# Designing a minibinder for a Streptomyces RICIN domain-containing protein

The feature that stands out on this target is a leucine exposed on a loop, with a second leucine right beside it. Two oily side chains in a row give a binder something to pack against, while acidic residues close by offer partners for positive charge. Strands lined with tyrosine, valine and methionine complete the site.

The target is a RICIN domain-containing protein from an unclassified Streptomyces, and the binder is a 64-residue minibinder. Both the structures and the effects described here were computed, by predicting each complex and judging its binding interface; nothing was measured.

Target sequence: MRCPGTYRWLPEHFSGPCITAHGGVRKGAKIDQYRCVGQSNQKWYVEVVDLLEYQIHPAGDTHLCVDLPNYRKGTQPILWNCNGRRNQEFLIGCGGSMRHCQIKPQAGGQHEKCLSVKGGKTADNTPLILWRCNGARDKKFTFR

Starting binder sequence: MDEKKKLGFTDEEIEIYRKFLEKNYEKYKDPKNPEPGFPLAGQLSDKEVKLLKIIWKEIKKEKQ

Co-folded model of the target and the binder:
Amino acid sequence: MRCPGTYRWLPEHFSGPCITAHGGVRKGAKIDQYRCVGQSNQKWYVEVVDLLEYQIHPAGDTHLCVDLPNYRKGTQPILWNCNGRRNQEFLIGCGGSMRHCQIKPQAGGQHEKCLSVKGGKTADNTPLILWRCNGARDKKFTFR
Amino acid sequence: MDEKKKLGFTDEEIEIYRKFLEKNYEKYKDPKNPEPGFPLAGQLSDKEVKLLKIIWKEIKKEKQ
Repeated sequence: MRCPGTYRWLPEHFSGPCITAHGGVRKGAKIDQYRCVGQSNQKWYVEVVDLLEYQIHPAGDTHLCVDLPNYRKGTQPILWNCNGRRNQEFLIGCGGSMRHCQIKPQAGGQHEKCLSVKGGKTADNTPLILWRCNGARDKKFTFR
Repeated sequence: MDEKKKLGFTDEEIEIYRKFLEKNYEKYKDPKNPEPGFPLAGQLSDKEVKLLKIIWKEIKKEKQ
């Protein structure tokens, strides 16, 4: 039985990879793309904090949150202690069954930016970054 | 006092969003909801996000 709210976080631009806390579930871990290996650093808990306000936690340590160190294009999210601040909150808009999800910073003025697999690349260790939303599959995700 | 209209929304538009949130109240109040977010959240403007949050606070007060 799958724990409620726990998912693999899957980019949609090609089949096979998982969004991953690089090197394990720990403070400062960078978020990237890696082949799915079934480990806890590739399992995610998505929490509804309030309407249109989501936090994304590694399932292995829900005291950590996906964190944007800044809002510049090219910025890679990290894991950090959950602190309730805006840079750890996201807008997540999906099609049915948690498919075709676009993930944007929650902060006002930042909704033209989306989490993206850098350059649409398919290689292991490709960073997840903040980039301009354009509807491309490297900016769409499935939570399953 | 008229925050929703200051954002530029008509009474009809506000009512459409209110009815949507009221219909989905149980879904959105539960932090363990397995399908987070609006299907169209990626298409919402900054003003629409503000509006929805204002309406949501009103609904929560009413339901306590």

## The starting interface

The two leucines are the target's Leu51 and Leu52. In the starting design, the binder's Leu21, Tyr28, Phe38 and Trp56 packed on Leu51, while its Phe38, Leu44, Val49 and Leu52 packed on the target's Leu52. Binder Lys53 and Lys60 formed salt bridges with the target's Glu53 and Asp50, and Trp56 hydrogen-bonded to Asp50. At the other end, binder Glu35 and Pro36 lay against the target's Met98, with Pro36 also touching Val46 and Tyr54. This design was the first reference.

## The leucine loop and its surroundings

The first candidate carried V49L, on helix 4 of the binder. The edit is predicted to be neutral, and the reference stayed as it was. Val49 had packed on the target's Leu52 and Leu91; Leu49 kept only Leu91. Swapping one nonpolar side chain for another probably preserved enough of the oily contact.

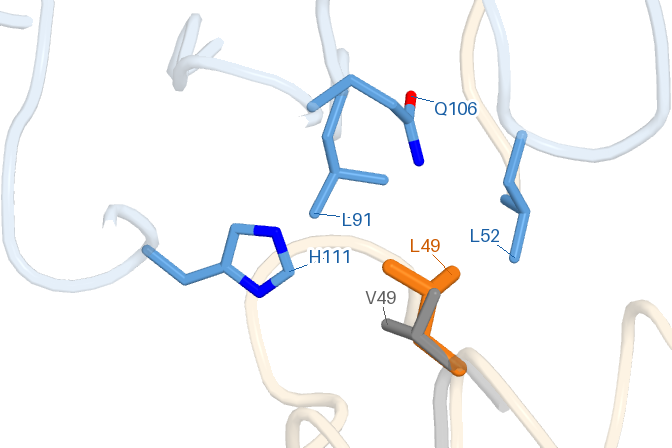
Close-up of V49L, with the old side chain in gray, the new one in orange and the target's Leu52, Leu91, Gln106 and His111 in blue. These views use one predicted model apiece and draw its polar contacts as dashes; the text follows the consensus of the predictions, so the two can differ.

K32M/D46G came next, pairing a loop position with one on helix 4. Together they are predicted to be harmless, but no better than the reference, which was kept. Lys32 had only grazed the target's Tyr45, and Met32 only grazed Cys3 and Pro4. Asp46 lost its hydrogen bond to the target's His111 when it became glycine, which has no side chain to replace it. That bond seems to have counted for little in this pose.

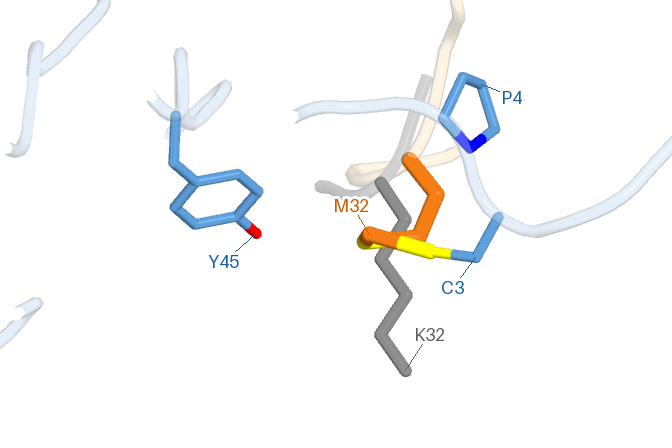
Close-up of K32M, with the target's Cys3, Pro4 and Tyr45 shown.

In D30N/L44V, both edits sat in binder loops. Predicted affinity held level, and the reference did not change. Asp30 had been only marginally near the target's Val48, and Asn30 had no lasting contact. Leu44 had packed on the target's Leu52, a contact the shorter Val44 did not keep. Leu44 was probably a minor contributor here, since other binder residues also covered that leucine.

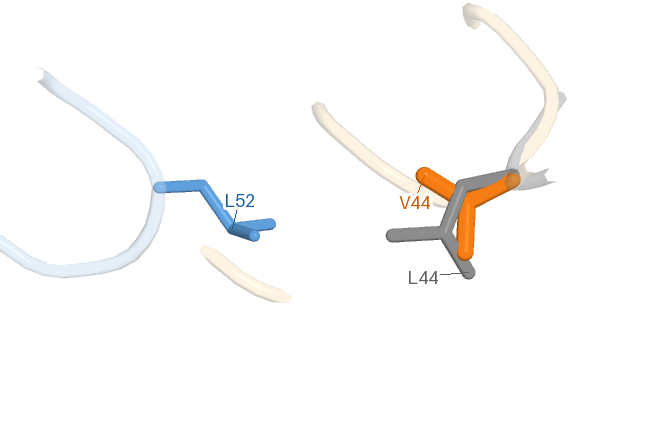
Close-up of L44V, with the target's Leu52 shown.

## Helix 3 and its neighbors

F38P/A41L changed two positions on helix 3. The pair is predicted to be neutral, so neither edit was carried forward. Phe38 had packed on the target's Leu51 and Leu52 and shared a backbone hydrogen bond with Cys94; Pro38 was left only close to Cys94. Meanwhile Leu41 packed on Leu52, where Ala41 had made only slight contact. The new oily contact may have offset the lost ones, though the edits were not separated.

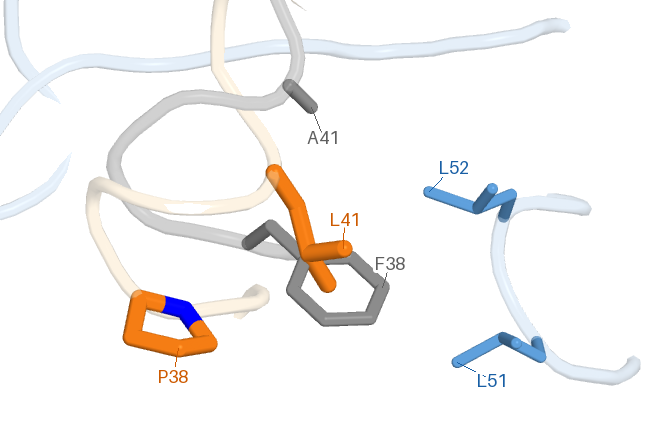
Close-up of F38P and A41L, with the old binder laid onto the new pose and the target's Leu51 and Leu52 shown.

L21Y/N33L combined a helix 2 edit with a loop edit. The candidate is predicted to be deleterious, and the reference stayed. Leu21 had packed on the target's Leu51, while Asn33 had no steady contact. The prediction did not settle on a reliable placement for this candidate, so its contacts cannot explain the loss or assign it to either edit.

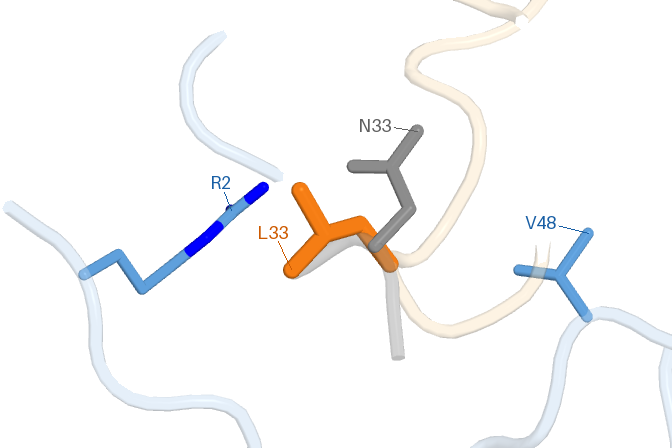
Close-up of N33L, with the target's Arg2 and Val48 shown.

D46N altered helix 4 alone. It is predicted to be harmless, with no gain to carry forward. Asp46 had hydrogen-bonded to the target's His111; Asn46 merely sat near His111 and Lys104. As with D46G, losing this bond made little difference, which suggests that the negative charge was not essential in this pose.

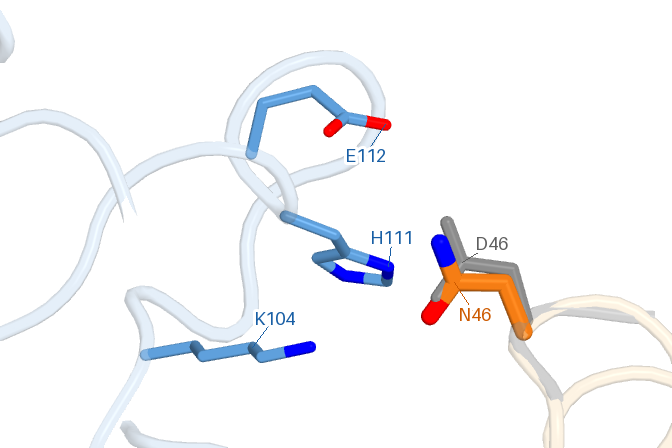
Close-up of D46N, with the old binder laid onto the new pose and the target's Lys104, His111 and Glu112 shown.

E35Y/L44A joined a helix 3 edit to a loop edit. Binding is predicted to be essentially unchanged, and the reference was retained. Glu35 had packed on the target's Met98; Tyr35 instead sat loosely near Tyr7, Val48 and Tyr54. Ala44, like Val44 before it, lost the contact with the target's Leu52. The small side chain at 44 was again tolerated, probably because that contact was dispensable in this pose.

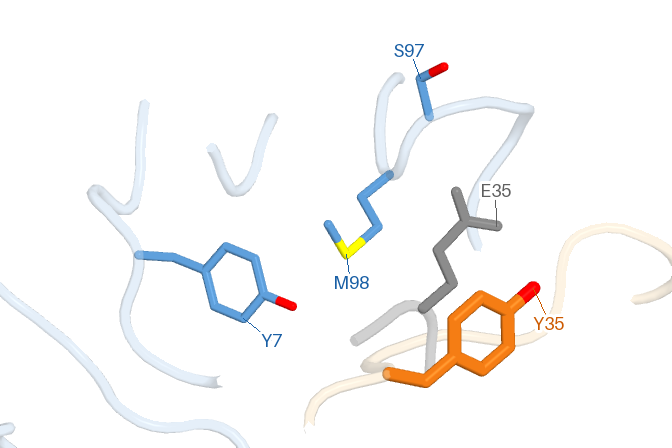
Close-up of E35Y, with the target's Tyr7, Ser97 and Met98 shown.

G37D put a charged side chain on helix 3. The edit is predicted to be neutral, leaving the reference in place. The backbone of Gly37 had hydrogen-bonded to the target's Tyr54. Asp37 gave that up and lay only near Cys94 and Ser97. The contacts show a small loss but no clear reason why it cost nothing.

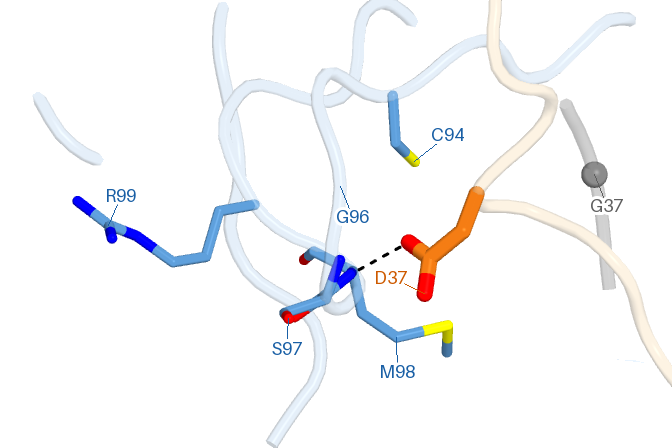
Close-up of G37D, with the old binder laid onto the new pose and the target's Cys94, Gly96, Ser97, Met98 and Arg99 shown.

E35Y/V49N brought Tyr35 back, this time alongside a helix 4 edit. The pair is predicted to diminish binding, and neither edit was kept. Glu35 had packed on the target's Met98, and Val49 on Leu52 and Leu91. The new placement was unreliable, so the replacement contacts cannot be read. E35Y had been tolerated beside L44A, which points toward V49N: polar asparagine is a poor match for two leucines. That remains an inference, as V49N was not tested alone.

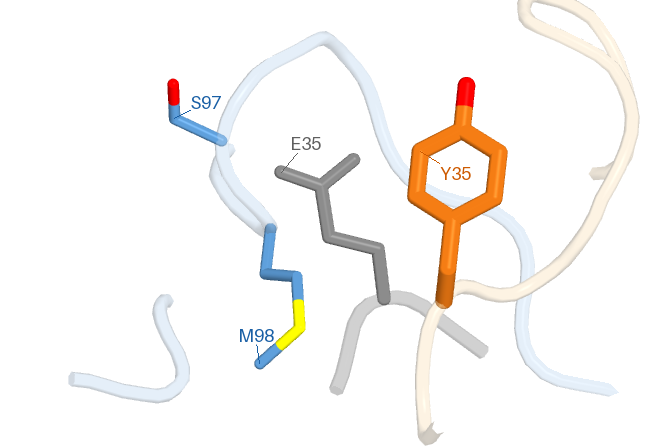
Close-up of E35Y, with the target's Ser97 and Met98 shown.

D30N/A41G changed a loop residue and a helix 3 residue. The pair is predicted to be beneficial, and both edits entered the reference. Asp30 had only brushed the target's Val48, and Ala41 had lain at the edge of Leu52, Ile92 and Gly93. Neither replacement made a steady contact, so the contacts do not explain the gain. D30N had been neutral beside L44V, but A41G was not isolated either.

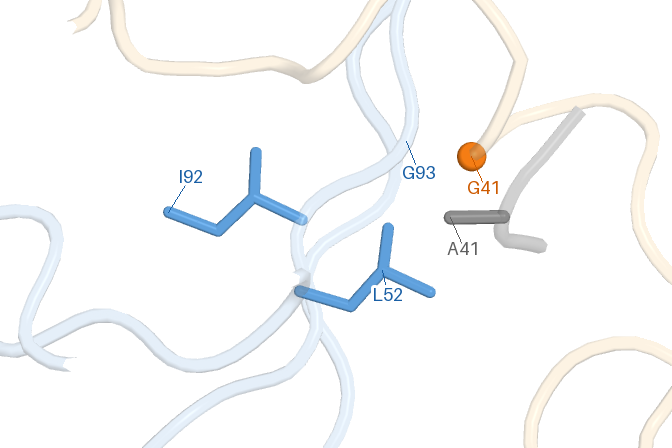
Close-up of A41G, with the target's Leu52, Ile92 and Gly93 shown.

## The tyrosine and methionine surface

P36A/P39E was built on the reference with Asn30 and Gly41. It brought a large predicted gain, and both edits were carried forward. Pro36 had packed on the target's Tyr7, Val46 and Met98; Ala36 made no steady contact. Glu39, like Pro39, stayed only near Cys94. The binder shifted, and its Pro34 now packed on Tyr7 and Tyr54, while Pro31 gained a backbone hydrogen bond with Val48. In exchange, Phe38 and Leu44 left the target's Leu52, and Asp46 lost its bond to His111. The smaller alanine may have made room for the new pose, but the edits' separate shares are unknown.

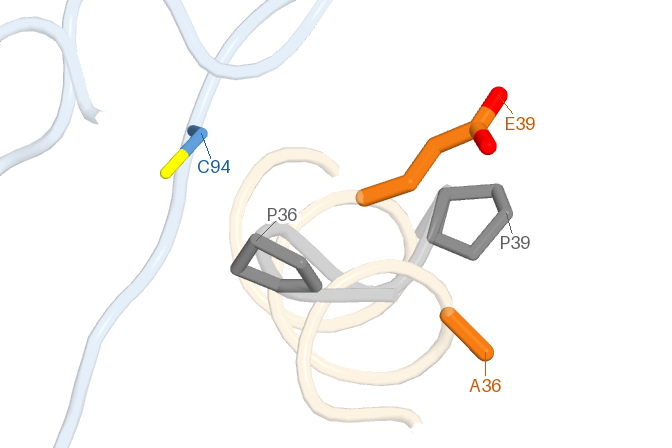
Close-up of P36A and P39E, with the old binder laid onto the new pose and the target's Cys94 shown.

P34L changed the residue now facing the tyrosines. It is predicted to boost binding, and Leu34 joined the reference. Pro34 had packed on the target's Gly5, Tyr7, Val46, Val48 and Tyr54; Leu34 kept Tyr7, Val46 and Tyr54 and added Met98. Binder Glu35 exchanged a hydrogen bond to Tyr7 for one from its side chain to the backbone of Ser97. Backbone hydrogen bonds from Pro31 to Val48 and from Phe38 to Tyr54 were lost. The likely reason for the gain is that leucine is a good nonpolar match for this mostly oily patch.

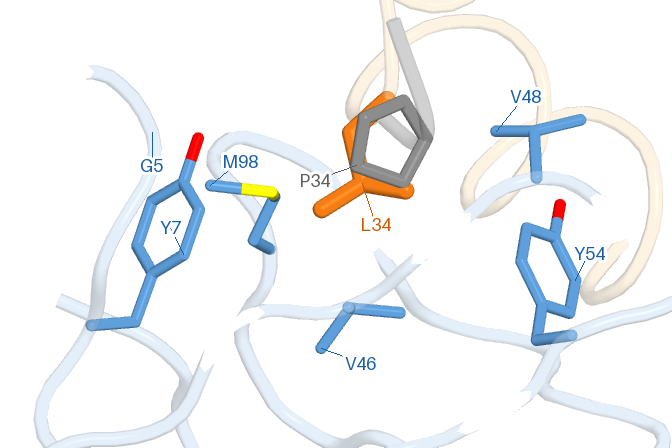
Close-up of P34L, with the target's Gly5, Tyr7, Val46, Val48, Tyr54 and Met98 shown.

## Across helices 3 and 4

L40K placed a positive charge on helix 3. Predicted affinity falls sharply, and the reference kept Leu40. Leu40 had packed on the target's Leu52, whereas Lys40 had no steady contact. The pose moved too: binder Leu34 lost Tyr7, and Phe38 lost Val46 and Tyr54, although binder Leu52 gained packing on the target's Leu52. A charged lysine is probably a poor substitute for leucine against an oily side chain.

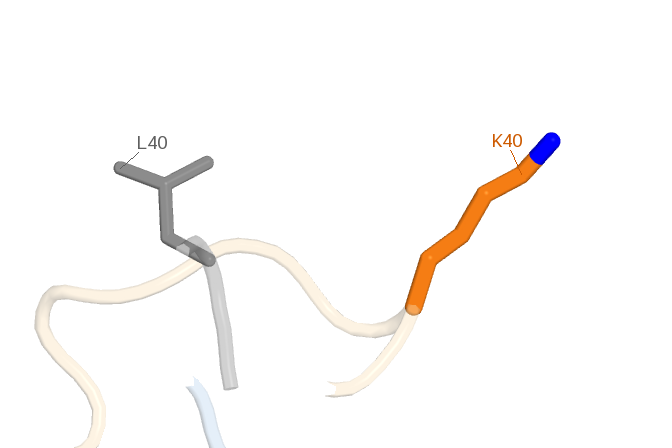
Close-up of L40K, with the old binder laid onto the new pose and no target residue close enough to be drawn.

W56F exchanged one aromatic residue for another on helix 4. It is predicted to be harmful, so Trp56 remained. Phe56 still packed on the target's Leu51, but the hydrogen bond to Asp50 was gone. Phenylalanine's side chain cannot form that bond, which probably accounts for the loss.

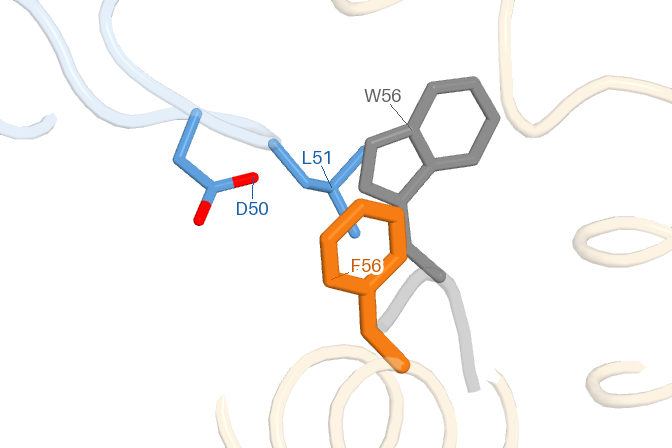
Close-up of W56F, with the target's Asp50 and Leu51 shown.

P31I/L34Y changed a loop residue and the helix 3 residue facing the tyrosines. The result is a large predicted loss, and neither edit was adopted. Ile31 stayed marginally close to the target's Val48, as Pro31 had. Tyr34 packed on Gly5, Tyr7 and Val48 but gave up Val46, Tyr54 and Met98. Binder Glu35 also lost its bond to the backbone of Ser97, while the backbone of Phe38 regained one to Tyr54. The larger, more polar tyrosine probably fits this patch less well than leucine, though P31I may have contributed.

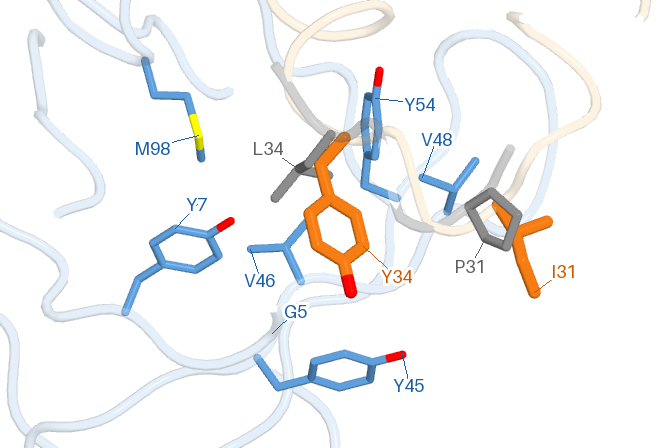
Close-up of L34Y and P31I, with the target's Gly5, Tyr7, Tyr45, Val46, Val48, Tyr54 and Met98 shown.

K53R kept a positive charge on helix 4. It is predicted to be neutral, and Lys53 stayed in the reference. Both side chains formed a salt bridge with the target's Glu53, and both lay near the like-charged Arg86. Arg53 lost a hydrogen bond to Gln106 but gained one to the backbone of Leu51, along with packing on the target's Leu52. Keeping the charge probably explains the even result.

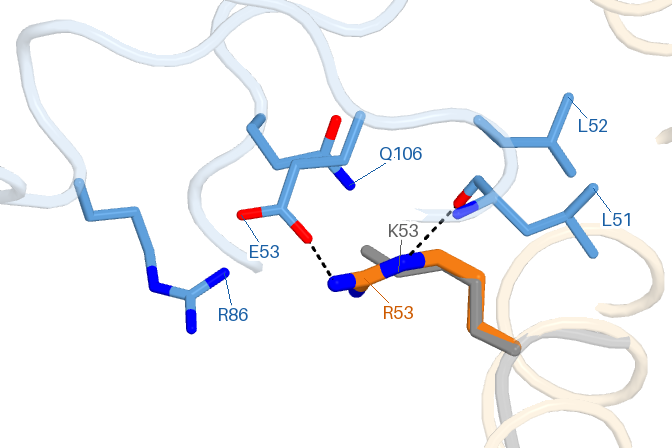
Close-up of K53R, with the target's Leu51, Leu52, Glu53, Arg86 and Gln106 shown.

F38Y/K53V altered helix 3 and helix 4 together. The pair is predicted to be strongly deleterious, and the reference was unchanged. Tyr38 kept packing on the target's Val46, Tyr54, Ile92, Cys94 and Met98 but lost Phe143; its backbone gained a hydrogen bond to Tyr54. Val53 packed on the target's Leu52 but lost the salt bridge with Glu53 and the bond to Gln106. Binder Lys57 picked up a salt bridge with Glu53, and Lys50 packed on His111, yet Val49 lost Leu52. Valine's lack of charge is a plausible cause, but F38Y cannot be cleared.

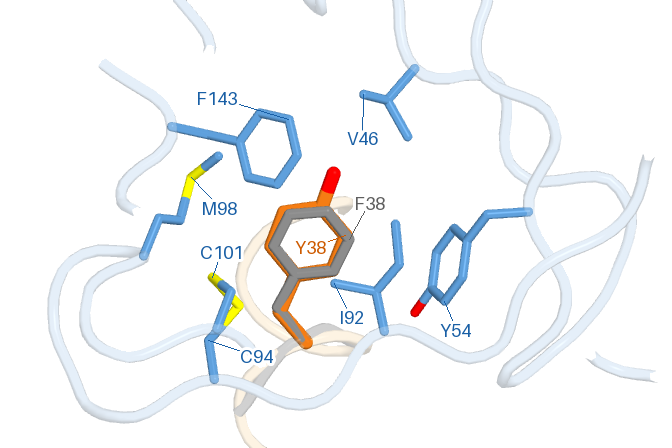
Close-up of F38Y, with the target's Val46, Tyr54, Ile92, Cys94, Met98, Cys101 and Phe143 shown.

L21M/K60W joined a helix 2 edit to a helix 4 edit. Together they are predicted to diminish binding, and neither was retained. Met21 packed on the target's Leu51, which Leu21 had only brushed in this pose. Trp60 made no steady contact, where Lys60 had formed a salt bridge with Asp50. Losing that charge pair is the likelier cause, though the edits were not separated.

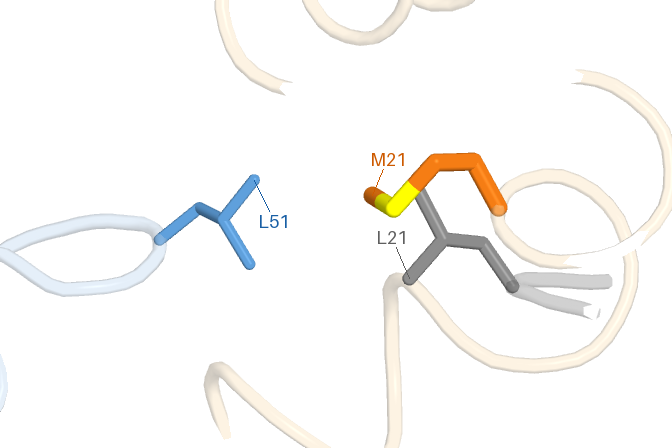
Close-up of L21M, with the target's Leu51 shown.

## The final complex

The best design overall was therefore the reference carrying D30N/P34L/P36A/P39E/A41G, with a large predicted gain over the start and a confidently predicted interface.

Final binder sequence: MDEKKKLGFTDEEIEIYRKFLEKNYEKYKNPKNLEAGFELGGQLSDKEVKLLKIIWKEIKKEKQ

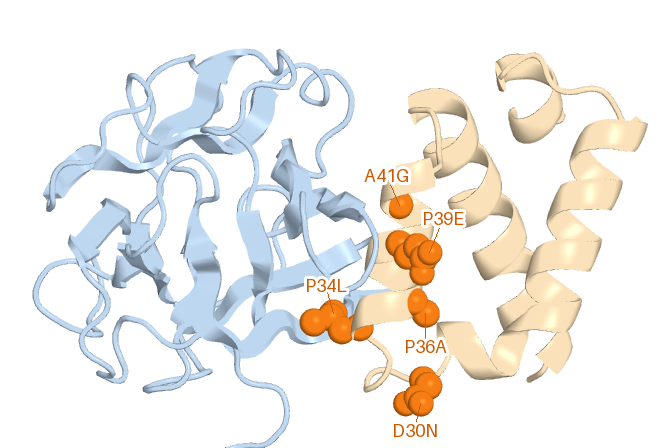
The whole final complex, with the target in pale blue, the binder in pale orange and the side chains that differ from the start as orange spheres.

## What this target wants from a binder

The predictions favor a nonpolar core on helix 3. Leucine at 34 suits the patch formed by the target's Tyr7, Val46, Tyr54 and Met98; it did better than proline, and tyrosine did much worse when paired with P31I. Leucine at 40 belongs against the target's Leu52, and lysine there is best avoided. Phe38 fills a broad oily surface in the final pose. Proline was tolerated there in the starting pose, beside A41L, so its importance may depend on the pose.

On helix 4, the predictions favor tryptophan at 56, which combines packing on Leu51 with a hydrogen bond to Asp50. They favor a positive charge at 53, as either lysine or arginine, to pair with Glu53. Lysine at 60 probably helps in the same way opposite Asp50. Position 49 accepts valine or leucine, while asparagine looks risky.

Other positions were more forgiving, at least in the starting pose: 44 accepted smaller nonpolar residues, and 46 tolerated losing its charge. In the final design Asp46 forms a salt bridge with the target's Lys104, so that tolerance may no longer hold. Alanine at 36 and glutamate at 39 are favored as a pair, as are asparagine at 30 and glycine at 41, with the credit within each pair unresolved.